# Designing a minibinder against a MarR family regulator

Target, a DNA-binding MarR family transcriptional regulator from Micrococcales: MSIDESDEVMRSRLDHTINRDHYTPALVSLVSNYLLWGGSKVFRHHFGLGTNEWRILSALSNHPGISASEVTAVLEVNKSIASRSTTVLLERNLIRILIEGGARRMYLTAQGVEVHNAMVPIALERERVLQSGLTEDEVGQLQSLLLRVIDGAPGLKLLDEEYLAEPSLTTSLD

Starting binder, a 78-residue minibinder: NEDLEEVYEDMLDQLEDFAQQARDFLGPDDDLDFDLADIIEKFKKKAKKVKNIDELMEVFEDSMYEIQQKAAEKQAQR

The two are predicted to dock like this:
């Protein structure tokens, strides 16, 4: 390990790094980004809807009647963006919110179903192309392995709680 | 507007994260580094001129797509 004294910065790769090709979170994030942003351009061109609107329609196709808060959680975006996406879908009459049992529940309308069904084959073709280097068995294995990785999330939550209970590491590095 | 500023900072973080993911995956490449920095600087300039979240979202989606396109171009050259 060496530091270039002229700038007081490290210009060389560190001896101990996370290898990006062998770090699952980095690979998953990159795959997601390849799918999302081209898909957003395509969906906006054909439907006037972006990736967030697609994700809401898709969530409701699988889980009719989930709450507005559950939909916001699925999007994993700023509340203002989630609210905007919901508003766009309401204004175009693609979803409807009903008060049922004291909760605000979201549903696709008939027009929302039609738009969703037109978007599905595009989404599936894009997935097929991205995975074209894999056999059908390899795709199934990949999906099964990713689901098993997701099963580790409760253990990660516990670990995160342990680290959050510790003093900040940067405070001790002074 | 506080909502717009919060959204802008979150979007900038996402752009920088994606650019870093591309650099990490593709390895050292001065032309890629320049192109990715240029995309992010253009986002910052355009974002200063937007008046609402709709305009900001459009600039953001365009910028994320440009990062994806540059990454795909360099990957095809590998």
């Amino acid at each position: 390990m060496s530091i270039d004294e002229s700038d007081e910065v490290m210009r060389s790769r560190l001896d101990h790094t996370i290898n990006r090709d062998h770090y699952t979170p980095a690979l998953v994030s990159l795959v997601s980004n390849y799918l999302l942003w081209g898909g957003s351009k395509v969906f906006r061109h054909h439907f006037g809807l972006g990736t967030n609107e697609w994700r809401i329609l898709s969530a409701l196709s699988n889980h009719p009647g989930i709450s507005a808060s559950e939909v916001t959680a699925v999007l994993e975006v700023n509340k203002s963006i989630a609210s905007r996406s919901t508003t766009v879908l309401l204004e175009r009459n693609l979803i409807r919110i009903l008060i049922e049992g004291g909760a605000r529940r979201m549903y696709l309308t008939a027009q929302g179903v039609e738009v969703h069904n037109a978007m599905v084959p595009i989404a599936l073709e894009r997935e097929r192309v991205l995975q074209s280097g894999l056999t059908e068995d390899e795709v199934g294995q990949l999906q099964s392995l990713l689901l098993r990785v997701i099963d580790g999330a409760p253990g990660l939550k516990l670990l995160d709680e342990e680290y959050l209970a510790e003093p900040s590491l940067t405070t001790s590095l002074d | 507007n506080e909502d717009l500023e919060e959204v802008y900072e979150d979007m900038l973080d996402q752009l920088e994260d994606f650019a870093q993911q591309a650099r990490d995956f593709l390895g050292p490449d001065d032309d890629l580094d320049f192109d990715l920095a240029d995309i992010i600087e253009k986002f910052k300039k355009k974002a200063k001129k937007v008046k609402n979240i709709d305009e900001l979202m459009e600039v953001f989606e365009d910028s994320m797509y440009e990062i994806q396109q540059k990454a795909a171009e360099k990957q095809a050259q590998r």

The site lies mainly on two helical stretches of the target. One runs from A26 to R44 and offers a greasy, aromatic surface (L30, Y34, W37) that gives way to the basic residues K41 and R44. The other includes S80, I81 and R84, with N78 in the loop just before it. R20, also in a loop, sits at the edge.

The starting binder meets this surface with its helices 1 and 3. From helix 1, F18 packs against N33 and W37, F25 against L30, and V7 and M11 against I81, while Q21 hydrogen-bonds to S29 and N33. From helix 3, F60, M64 and Y65 gather around W37, and three acids form salt bridges: D54 with R84, E61 with R44 and D62 with K41.

Every structure here is computed, and so is every verdict on whether a swap strengthens, weakens or preserves binding; nothing is measured. Each trial is compared with the reference, the best design so far.

## Trial 1: D54Y + F60M

Trial 1 makes two swaps in helix 3, D54Y and F60M. Versus the reference, the D54Y + F60M variant is probably much the weaker binder, and the reference stands.

In the reference, D54 packs on the target's R84 and forms a salt bridge with it, while F60 packs on W37. The variant has no reliable computed placement on the target, so its new contacts cannot be read. A likely contributor is charge: tyrosine cannot replace aspartate's salt bridge to an arginine. The share owed to F60M stays unknown.

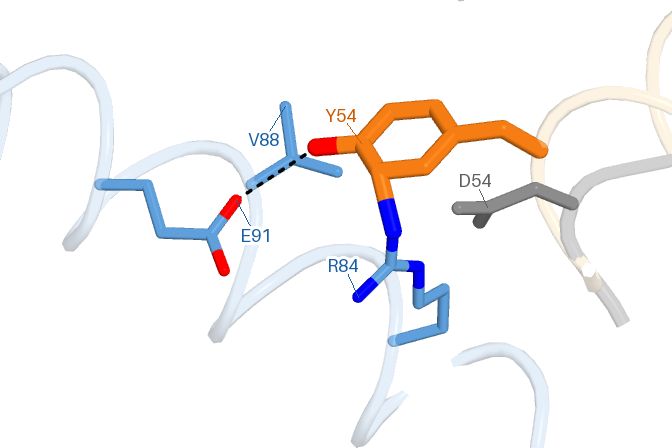
Close-up of D54Y, with the old side chain in gray, the new one in orange and target residues R84, V88 and E91 in blue. Here and below, any dashes link polar atoms that lie close in one sampled model; the text counts only contacts that most of the models share.

## Trial 2: I53V + M64Y

Trial 2 combines I53V and M64Y, both in helix 3. The I53V + M64Y variant's predicted grip on the target is far looser than before, so neither swap is kept.

I53 only grazes the target's S80 and R84 in the reference, whereas M64 packs on W37. Again the variant cannot be placed with confidence. Valine is a modest trim of isoleucine, but tyrosine is much bulkier than methionine and may not fit beside W37. That is an inference, since the two swaps are not tested apart.

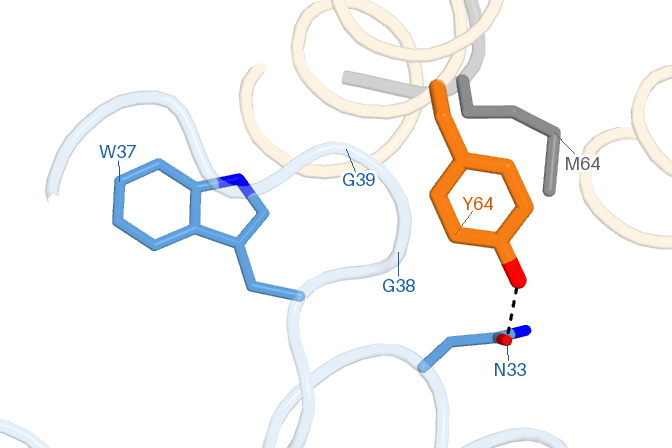
Close-up of M64Y, with target residues N33, W37, G38 and G39.

## Trial 3: M11L + D24S

Trial 3 makes two swaps in helix 1, M11L and D24S. Predicted affinity for the target after M11L + D24S is about unchanged, and the reference is retained.

M11 packs on the target's I81, and L11 makes only slight contact there. D24 packs on R20 and hydrogen-bonds to it through its own backbone; S24 keeps the packing but loses the hydrogen bond. Elsewhere, F18 and Y65 give up their packing on W37, and A71 its packing on Y34. In return, F18 reaches L30 and the binder's E58 forms a salt bridge with R44. That added charge pairing may offset the losses.

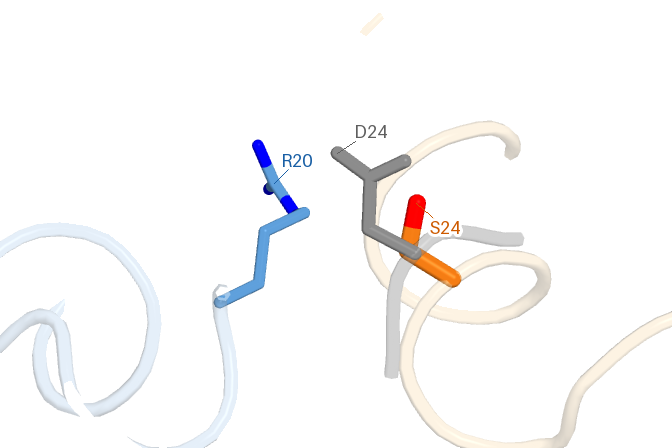
Close-up of D24S, with target residue R20.

## Trial 4: F60Y + Y65R

Trial 4 swaps two aromatic residues of helix 3, F60Y and Y65R. Versus the reference, the F60Y + Y65R variant is probably much the weaker binder, and it is set aside.

F60 packs on the target's W37, and Y65 lies against W37, G38 and K41. The variant has no dependable pose. Charge offers a plausible reason: arginine at 65 brings a positive group towards the positive K41, where tyrosine was neutral. F60Y keeps the aromatic ring and adds a polar hydroxyl, but its own effect is not isolated.

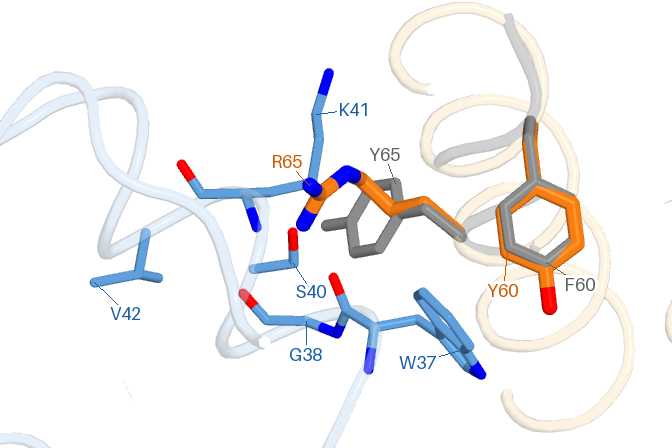
Close-up of Y65R and F60Y, the variant laid onto the earlier design's pose, with target residues W37, G38, S40, K41 and V42.

## Trial 5: I53L + A72V

Trial 5 pairs I53L with A72V, both in helix 3. The I53L + A72V variant's predicted grip on the target is tighter than before, and both swaps are carried forward into a new reference.

I53 had merely grazed S80 and R84 on the target; L53 packs on both. A72 had touched Y34 only lightly, and V72 now packs on it. F18 also reaches Y34, and Q68 hydrogen-bonds to that residue's backbone. D54 loses its packing on R84 but keeps the salt bridge. The larger valine probably covers more of Y34 than alanine could, although the gain belongs to the pair.

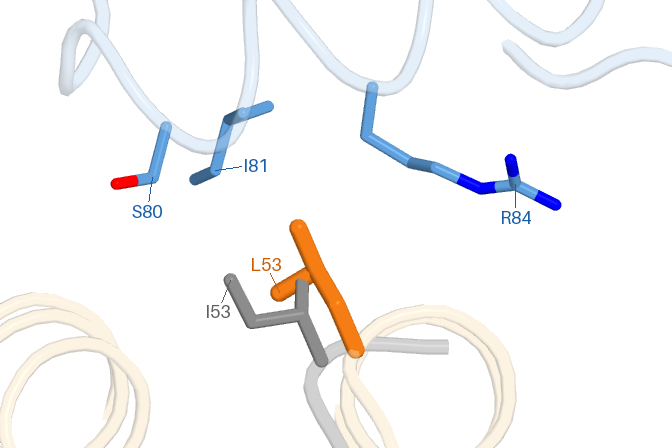
Close-up of I53L, with target residues S80, I81 and R84.

## Trial 6: F18L + D24E + D54P

Trial 6 makes three swaps: F18L and D24E in helix 1, and D54P in helix 3. Predicted affinity for the target after F18L + D24E + D54P is greatly reduced, so the reference stays.

F18 packs on the target's N33, Y34 and W37, D24 sits on R20, and D54 forms the salt bridge with R84. None of the replacements can be placed confidently. Proline is a poor fit within a helix and carries no charge for R84, so D54P is a reasonable suspect. F18L also removes an aromatic ring, and the trial cannot divide the blame.

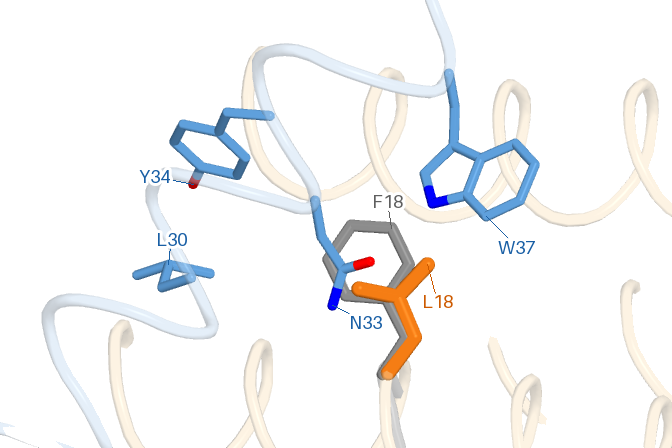
Close-up of F18L, the variant laid onto the earlier design's pose, with target residues L30, N33, Y34 and W37.

## Trial 7: F25Y + L53G

Trial 7 joins F25Y in helix 1 to L53G in helix 3. Versus the reference, the F25Y + L53G variant is probably the weaker binder, and it is not adopted.

Y25 still packs on the target's L30, as F25 did. At 53 the change is greater: leucine packs on S80 and R84, while glycine barely meets R84. Y65 also loses its packing on W37, and the binder's E61 comes near the target's E53, a residue of like charge. The contacts point towards L53G, because glycine has no side chain to cover the surface, but F25Y is not cleared.

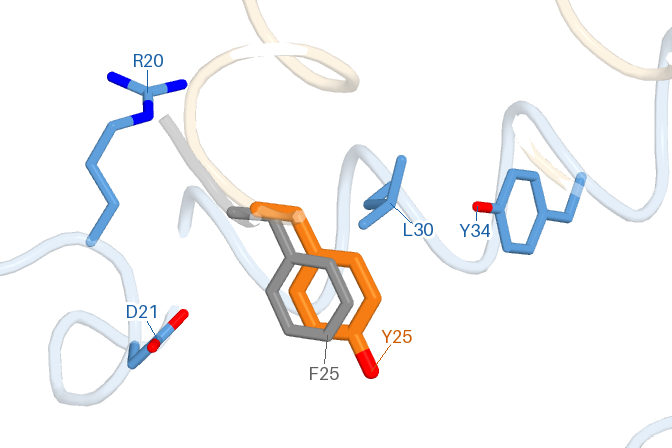
Close-up of F25Y, with target residues R20, D21, L30 and Y34.

## Trial 8: L53Y + F60M

Trial 8 makes L53Y and F60M, both in helix 3. The L53Y + F60M variant's predicted grip on the target is looser than before, and the reference is unchanged.

Y53 packs on the target's I81 and R84 but gives up S80, which L53 had covered. M60 still packs on W37, though without an aromatic ring. Around them, F18 and Y65 lose their packing on W37, and M57 its packing on I81. E61 newly packs on W37 and S40. Tyrosine's extra bulk at 53 may disturb its neighbors, but the swaps are not separated.

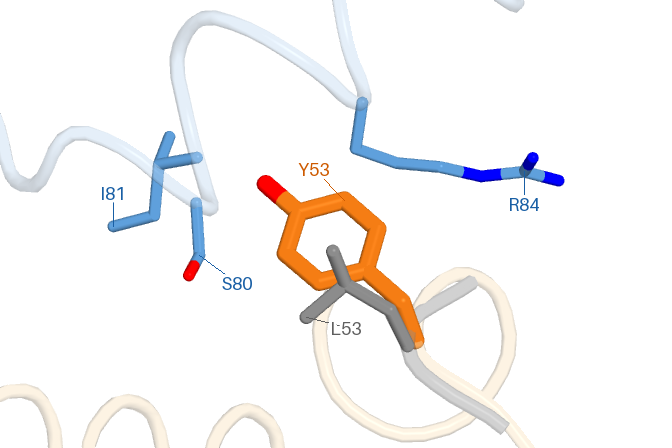
Close-up of L53Y, with target residues S80, I81 and R84.

## Trial 9: F18R + L53A + D54I

Trial 9 combines F18R in helix 1 with L53A and D54I in helix 3. Predicted affinity for the target after F18R + L53A + D54I is greatly reduced, and none of the three is kept.

In the reference, F18 packs on N33, Y34 and W37, L53 on S80 and R84, and D54 holds its salt bridge with R84. The variant has no trustworthy pose. All three swaps remove something plausible: an aromatic side chain, greasy bulk and a negative charge. Which loss matters most cannot be told.

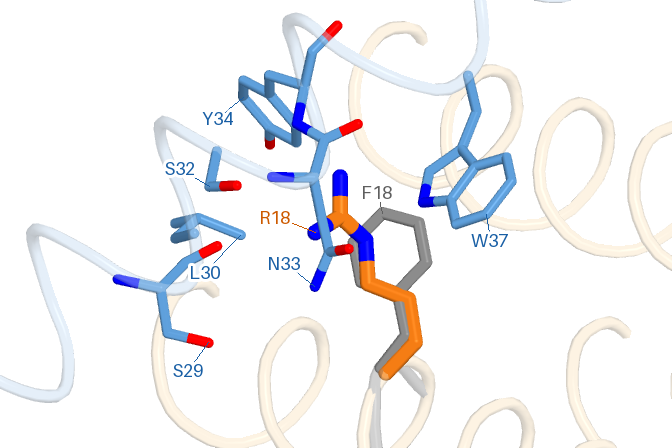
Close-up of F18R, the variant laid onto the earlier design's pose, with target residues S29, L30, S32, N33, Y34 and W37.

## Trial 10: D24Q + E61M

Trial 10 replaces two acids, with D24Q in helix 1 and E61M in helix 3. Versus the reference, the D24Q + E61M variant is probably much the weaker binder, and both acids remain.

D24 packs on the target's R20 and hydrogen-bonds to it through the binder's backbone. E61 hydrogen-bonds to S40 and forms a salt bridge with R44. No confident placement survives the swaps. Methionine is uncharged and cannot pair with R44, which probably counts against E61M, though D24Q changes at the same time.

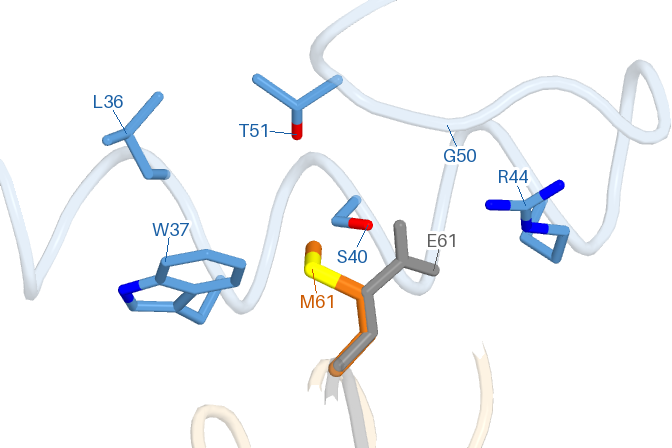
Close-up of E61M, the variant laid onto the earlier design's pose, with target residues L36, W37, S40, R44, G50 and T51.

## Trial 11: Q21L + M64G

Trial 11 makes Q21L in helix 1 and M64G in helix 3. The Q21L + M64G variant's predicted grip on the target is tighter than before, and both swaps enter the new reference.

Q21 had hydrogen-bonded to S29 and N33; L21 instead packs on A26 and S29. M64 had packed on W37, which G64 scarcely reaches. L15 now packs on W37, however, and V7 on N78, while Q68 loses its hydrogen bond to the backbone of Y34. Leucine's greasy side chain probably suits A26 better than glutamine's polar one. Whether the glycine helps by itself is unknown.

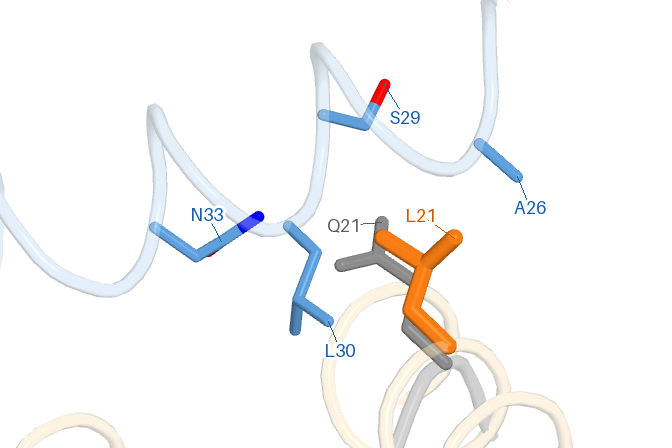
Close-up of Q21L, with target residues A26, S29, L30 and N33.

## Trial 12: F25Y + A71H

Trial 12 pairs F25Y in helix 1 with A71H in helix 3. Predicted affinity for the target after F25Y + A71H is reduced, so the reference holds.

Y25 keeps the packing on L30 but loses the backbone hydrogen bond that residue 25 had made to R20. H71 appears to gain: A71 packed on Y34 alone, while histidine packs on L30 and Y34 and hydrogen-bonds to Y34. Against that, F18 loses Y34, and Q68 its hydrogen bond to the backbone of G38. These contacts do not settle why the balance falls as it does.

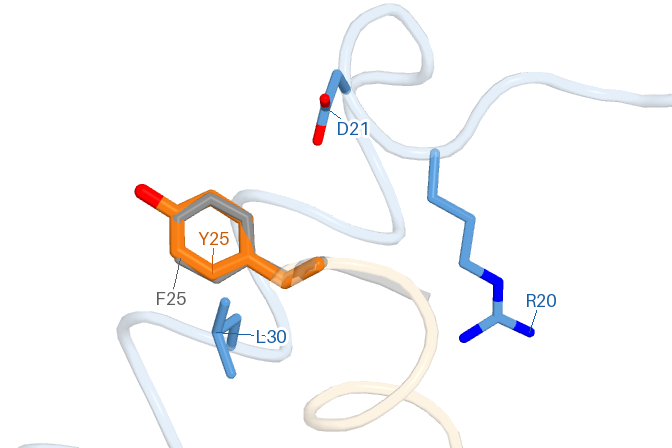
Close-up of F25Y, with target residues R20, D21 and L30.

## Trial 13: D3E + M11L

Trial 13 makes two swaps in helix 1, D3E and M11L. Versus the reference, the D3E + M11L variant is probably the weaker binder, and neither swap is carried forward.

D3 barely meets the target's S80, whereas E3 packs on it and hydrogen-bonds to it, as its longer side chain may allow. Residue 11 only skims I81 both before and after. The losses lie elsewhere: V7 no longer packs on N78, D10 drops its hydrogen bond to N78, and F18 gives up Y34. The contacts do not show which swap causes them.

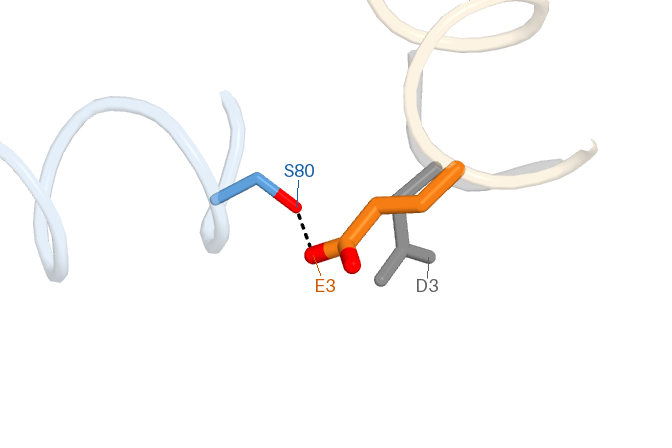
Close-up of D3E, with target residue S80.

## Trial 14: L53V + Q68M

Trial 14 combines L53V and Q68M, both in helix 3. The L53V + Q68M variant's predicted grip on the target is about as firm as before, and the reference is kept.

V53 packs on the target's R84, just as L53 does in this reference. M68 retains Q68's packing on Y34 and W37 but loses the hydrogen bond to the backbone of G38. V7 also stops packing on N78. Methionine, being nonpolar, suits the aromatic neighbors, which may make up for the lost hydrogen bond.

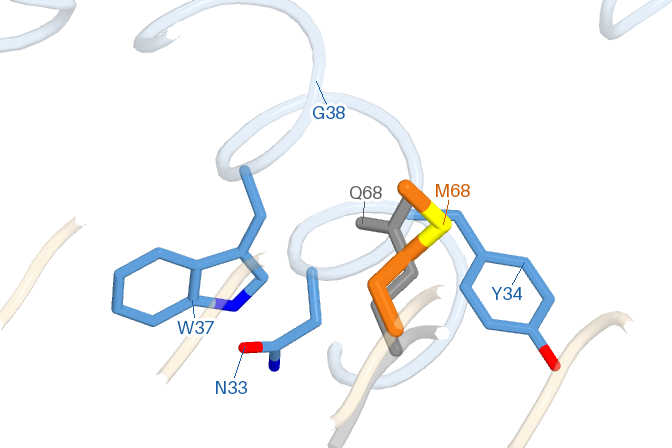
Close-up of Q68M, with target residues N33, Y34, W37 and G38.

## Trial 15: F18S + G27M

Trial 15 makes F18S in helix 1 and G27M in the loop after it. Predicted affinity for the target after F18S + G27M is greatly reduced, and the reference keeps F18 and G27.

F18 packs on L30, N33, Y34 and W37. S18 keeps only a hydrogen bond to N33. G27 had just brushed R20, and M27 settles on nothing in the target. Q68 also loses its hydrogen bond to the backbone of G38, and A71 its packing on Y34. The likeliest reason is that small, polar serine cannot fill phenylalanine's place among greasy and aromatic residues, although G27M may add to the harm.

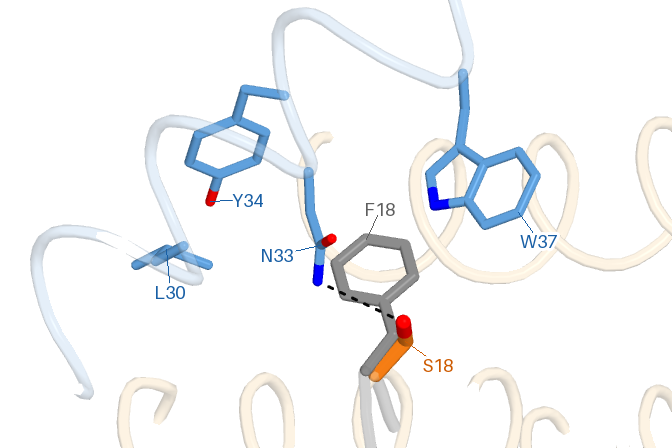
Close-up of F18S, with target residues L30, N33, Y34 and W37.

## Trial 16: D3E + L21Q + G64M

Trial 16 makes D3E and L21Q in helix 1 and G64M in helix 3; the last two restore the starting residues. Versus the reference, the D3E + L21Q + G64M variant is probably the weaker binder, and it is not adopted.

E3 gains a hydrogen bond to the target's S80. Q21 exchanges packing on A26 and S29 for hydrogen bonds to S29 and N33, and M64 packs on W37 again. L15 loses W37, and D10 its hydrogen bond to N78. The result agrees with trial 11 in favoring L21 and G64 as a pair, perhaps because leucine buries greasy surface that glutamine does not.

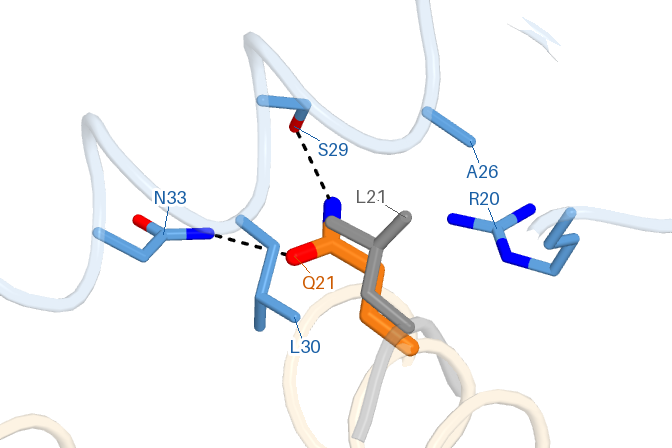
Close-up of L21Q, with target residues R20, A26, S29, L30 and N33.

## Trial 17: D3E + E6S + F25Y

Trial 17 makes three swaps in helix 1: D3E, E6S and F25Y. The D3E + E6S + F25Y variant's predicted grip on the target is tighter than before, and all three are carried forward as the new reference.

E3 packs on the target's S80 and hydrogen-bonds to it, where D3 had hardly touched it. S6, like E6, only brushes N78. Y25 keeps its packing on L30 but not residue 25's backbone hydrogen bond to R20. The new contact from the longer acid at 3 is the clearest possible reason, but D3E and F25Y have each appeared in weaker variants, so the credit stays with the set.

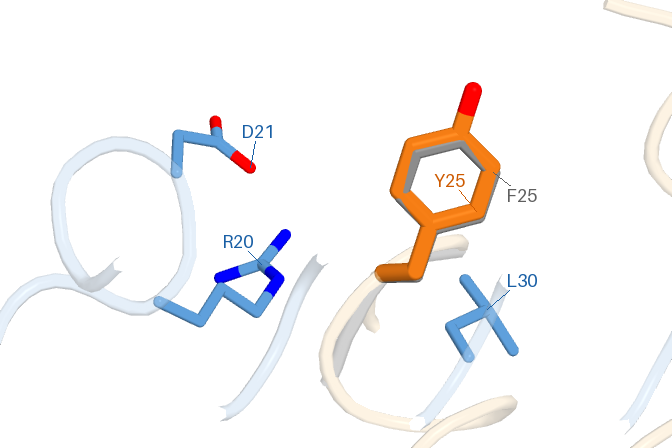
Close-up of F25Y, with target residues R20, D21 and L30.

## Trial 18: L15Y + D54I

Trial 18 joins L15Y in helix 1 to D54I in helix 3. Predicted affinity for the target after L15Y + D54I is greatly reduced, and the reference is unchanged.

L15 packs on the target's W37, and D54 forms the salt bridge with R84. The variant has no confident pose, so nothing can be said of Y15's contacts. Isoleucine is neutral and cannot pair with R84, which is a likely part of the loss; tyrosine's greater bulk at 15 may be another.

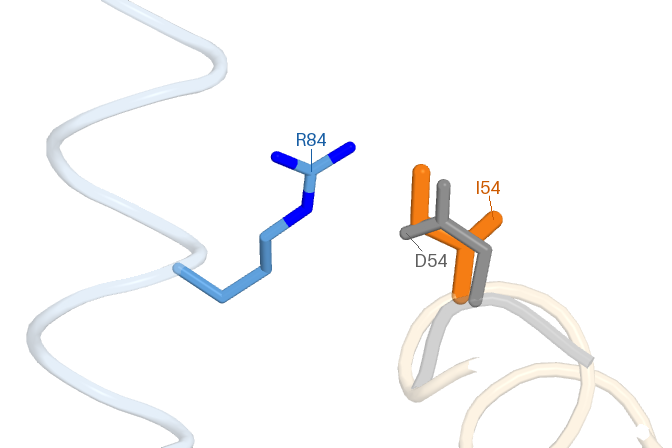
Close-up of D54I, with target residue R84.

## The final design

The best design is the one from trial 17. It differs from the start by D3E, E6S, Q21L, F25Y, I53L, M64G and A72V, and is predicted to bind far more strongly.

Final binder: NEELESVYEDMLDQLEDFAQLARDYLGPDDDLDFDLADIIEKFKKKAKKVKNLDELMEVFEDSGYEIQQKAVEKQAQR

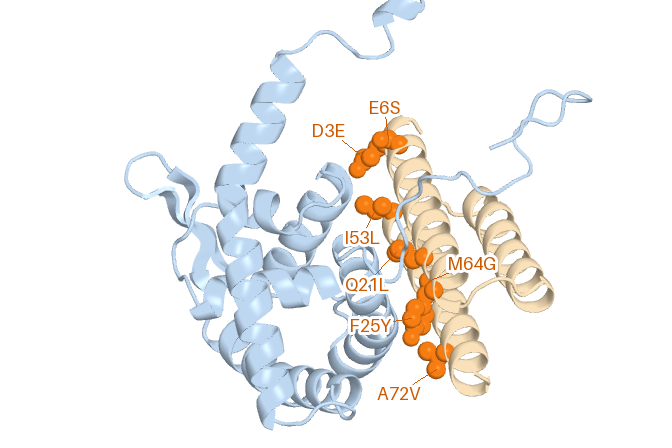
The whole final complex, with the target in pale blue, the binder in pale orange and the side chains that differ from the start as orange spheres.

## What this target wants from a binder

The predictions favor a greasy, aromatic center around the target's W37 and Y34. F18 is its most consistent feature: leucine, arginine and serine there all appear in much weaker variants, though always with other swaps. F60, L15 and Y65 also pack on W37, and every variant that changes one of them is predicted to be weaker. V72 adds cover on Y34. Beside this center, leucine at 21 is favored over glutamine, in company with glycine at 64.

Around the center, the target's basic residues call for acids. D54 pairs with R84, E61 with R44 and D62 with K41. Tyrosine, proline and isoleucine at 54 all fall in much weaker sets, as does methionine at 61. D62 is never tested. Position 24 is less clear: serine came out level in one pair, while glutamate and glutamine sat in much weaker sets.

At 53, a medium-sized greasy residue seems best. Leucine arrived with a gain, and valine once held level, though it also appeared in a much weaker pair; glycine, alanine and tyrosine all came with losses. Glutamate at 3 can reach S80, and tyrosine at 25 can sit on L30, but both have mixed records that depend on their companions.

What to avoid, then, is a small, polar or positively charged residue in place of F18, a positive charge at 65 near K41, and the loss of the acids facing R84 and R44. Extra contacts alone are no guarantee, as histidine at 71 shows. Since the swaps were always made in groups, these lessons are best treated as predictions to test one position at a time.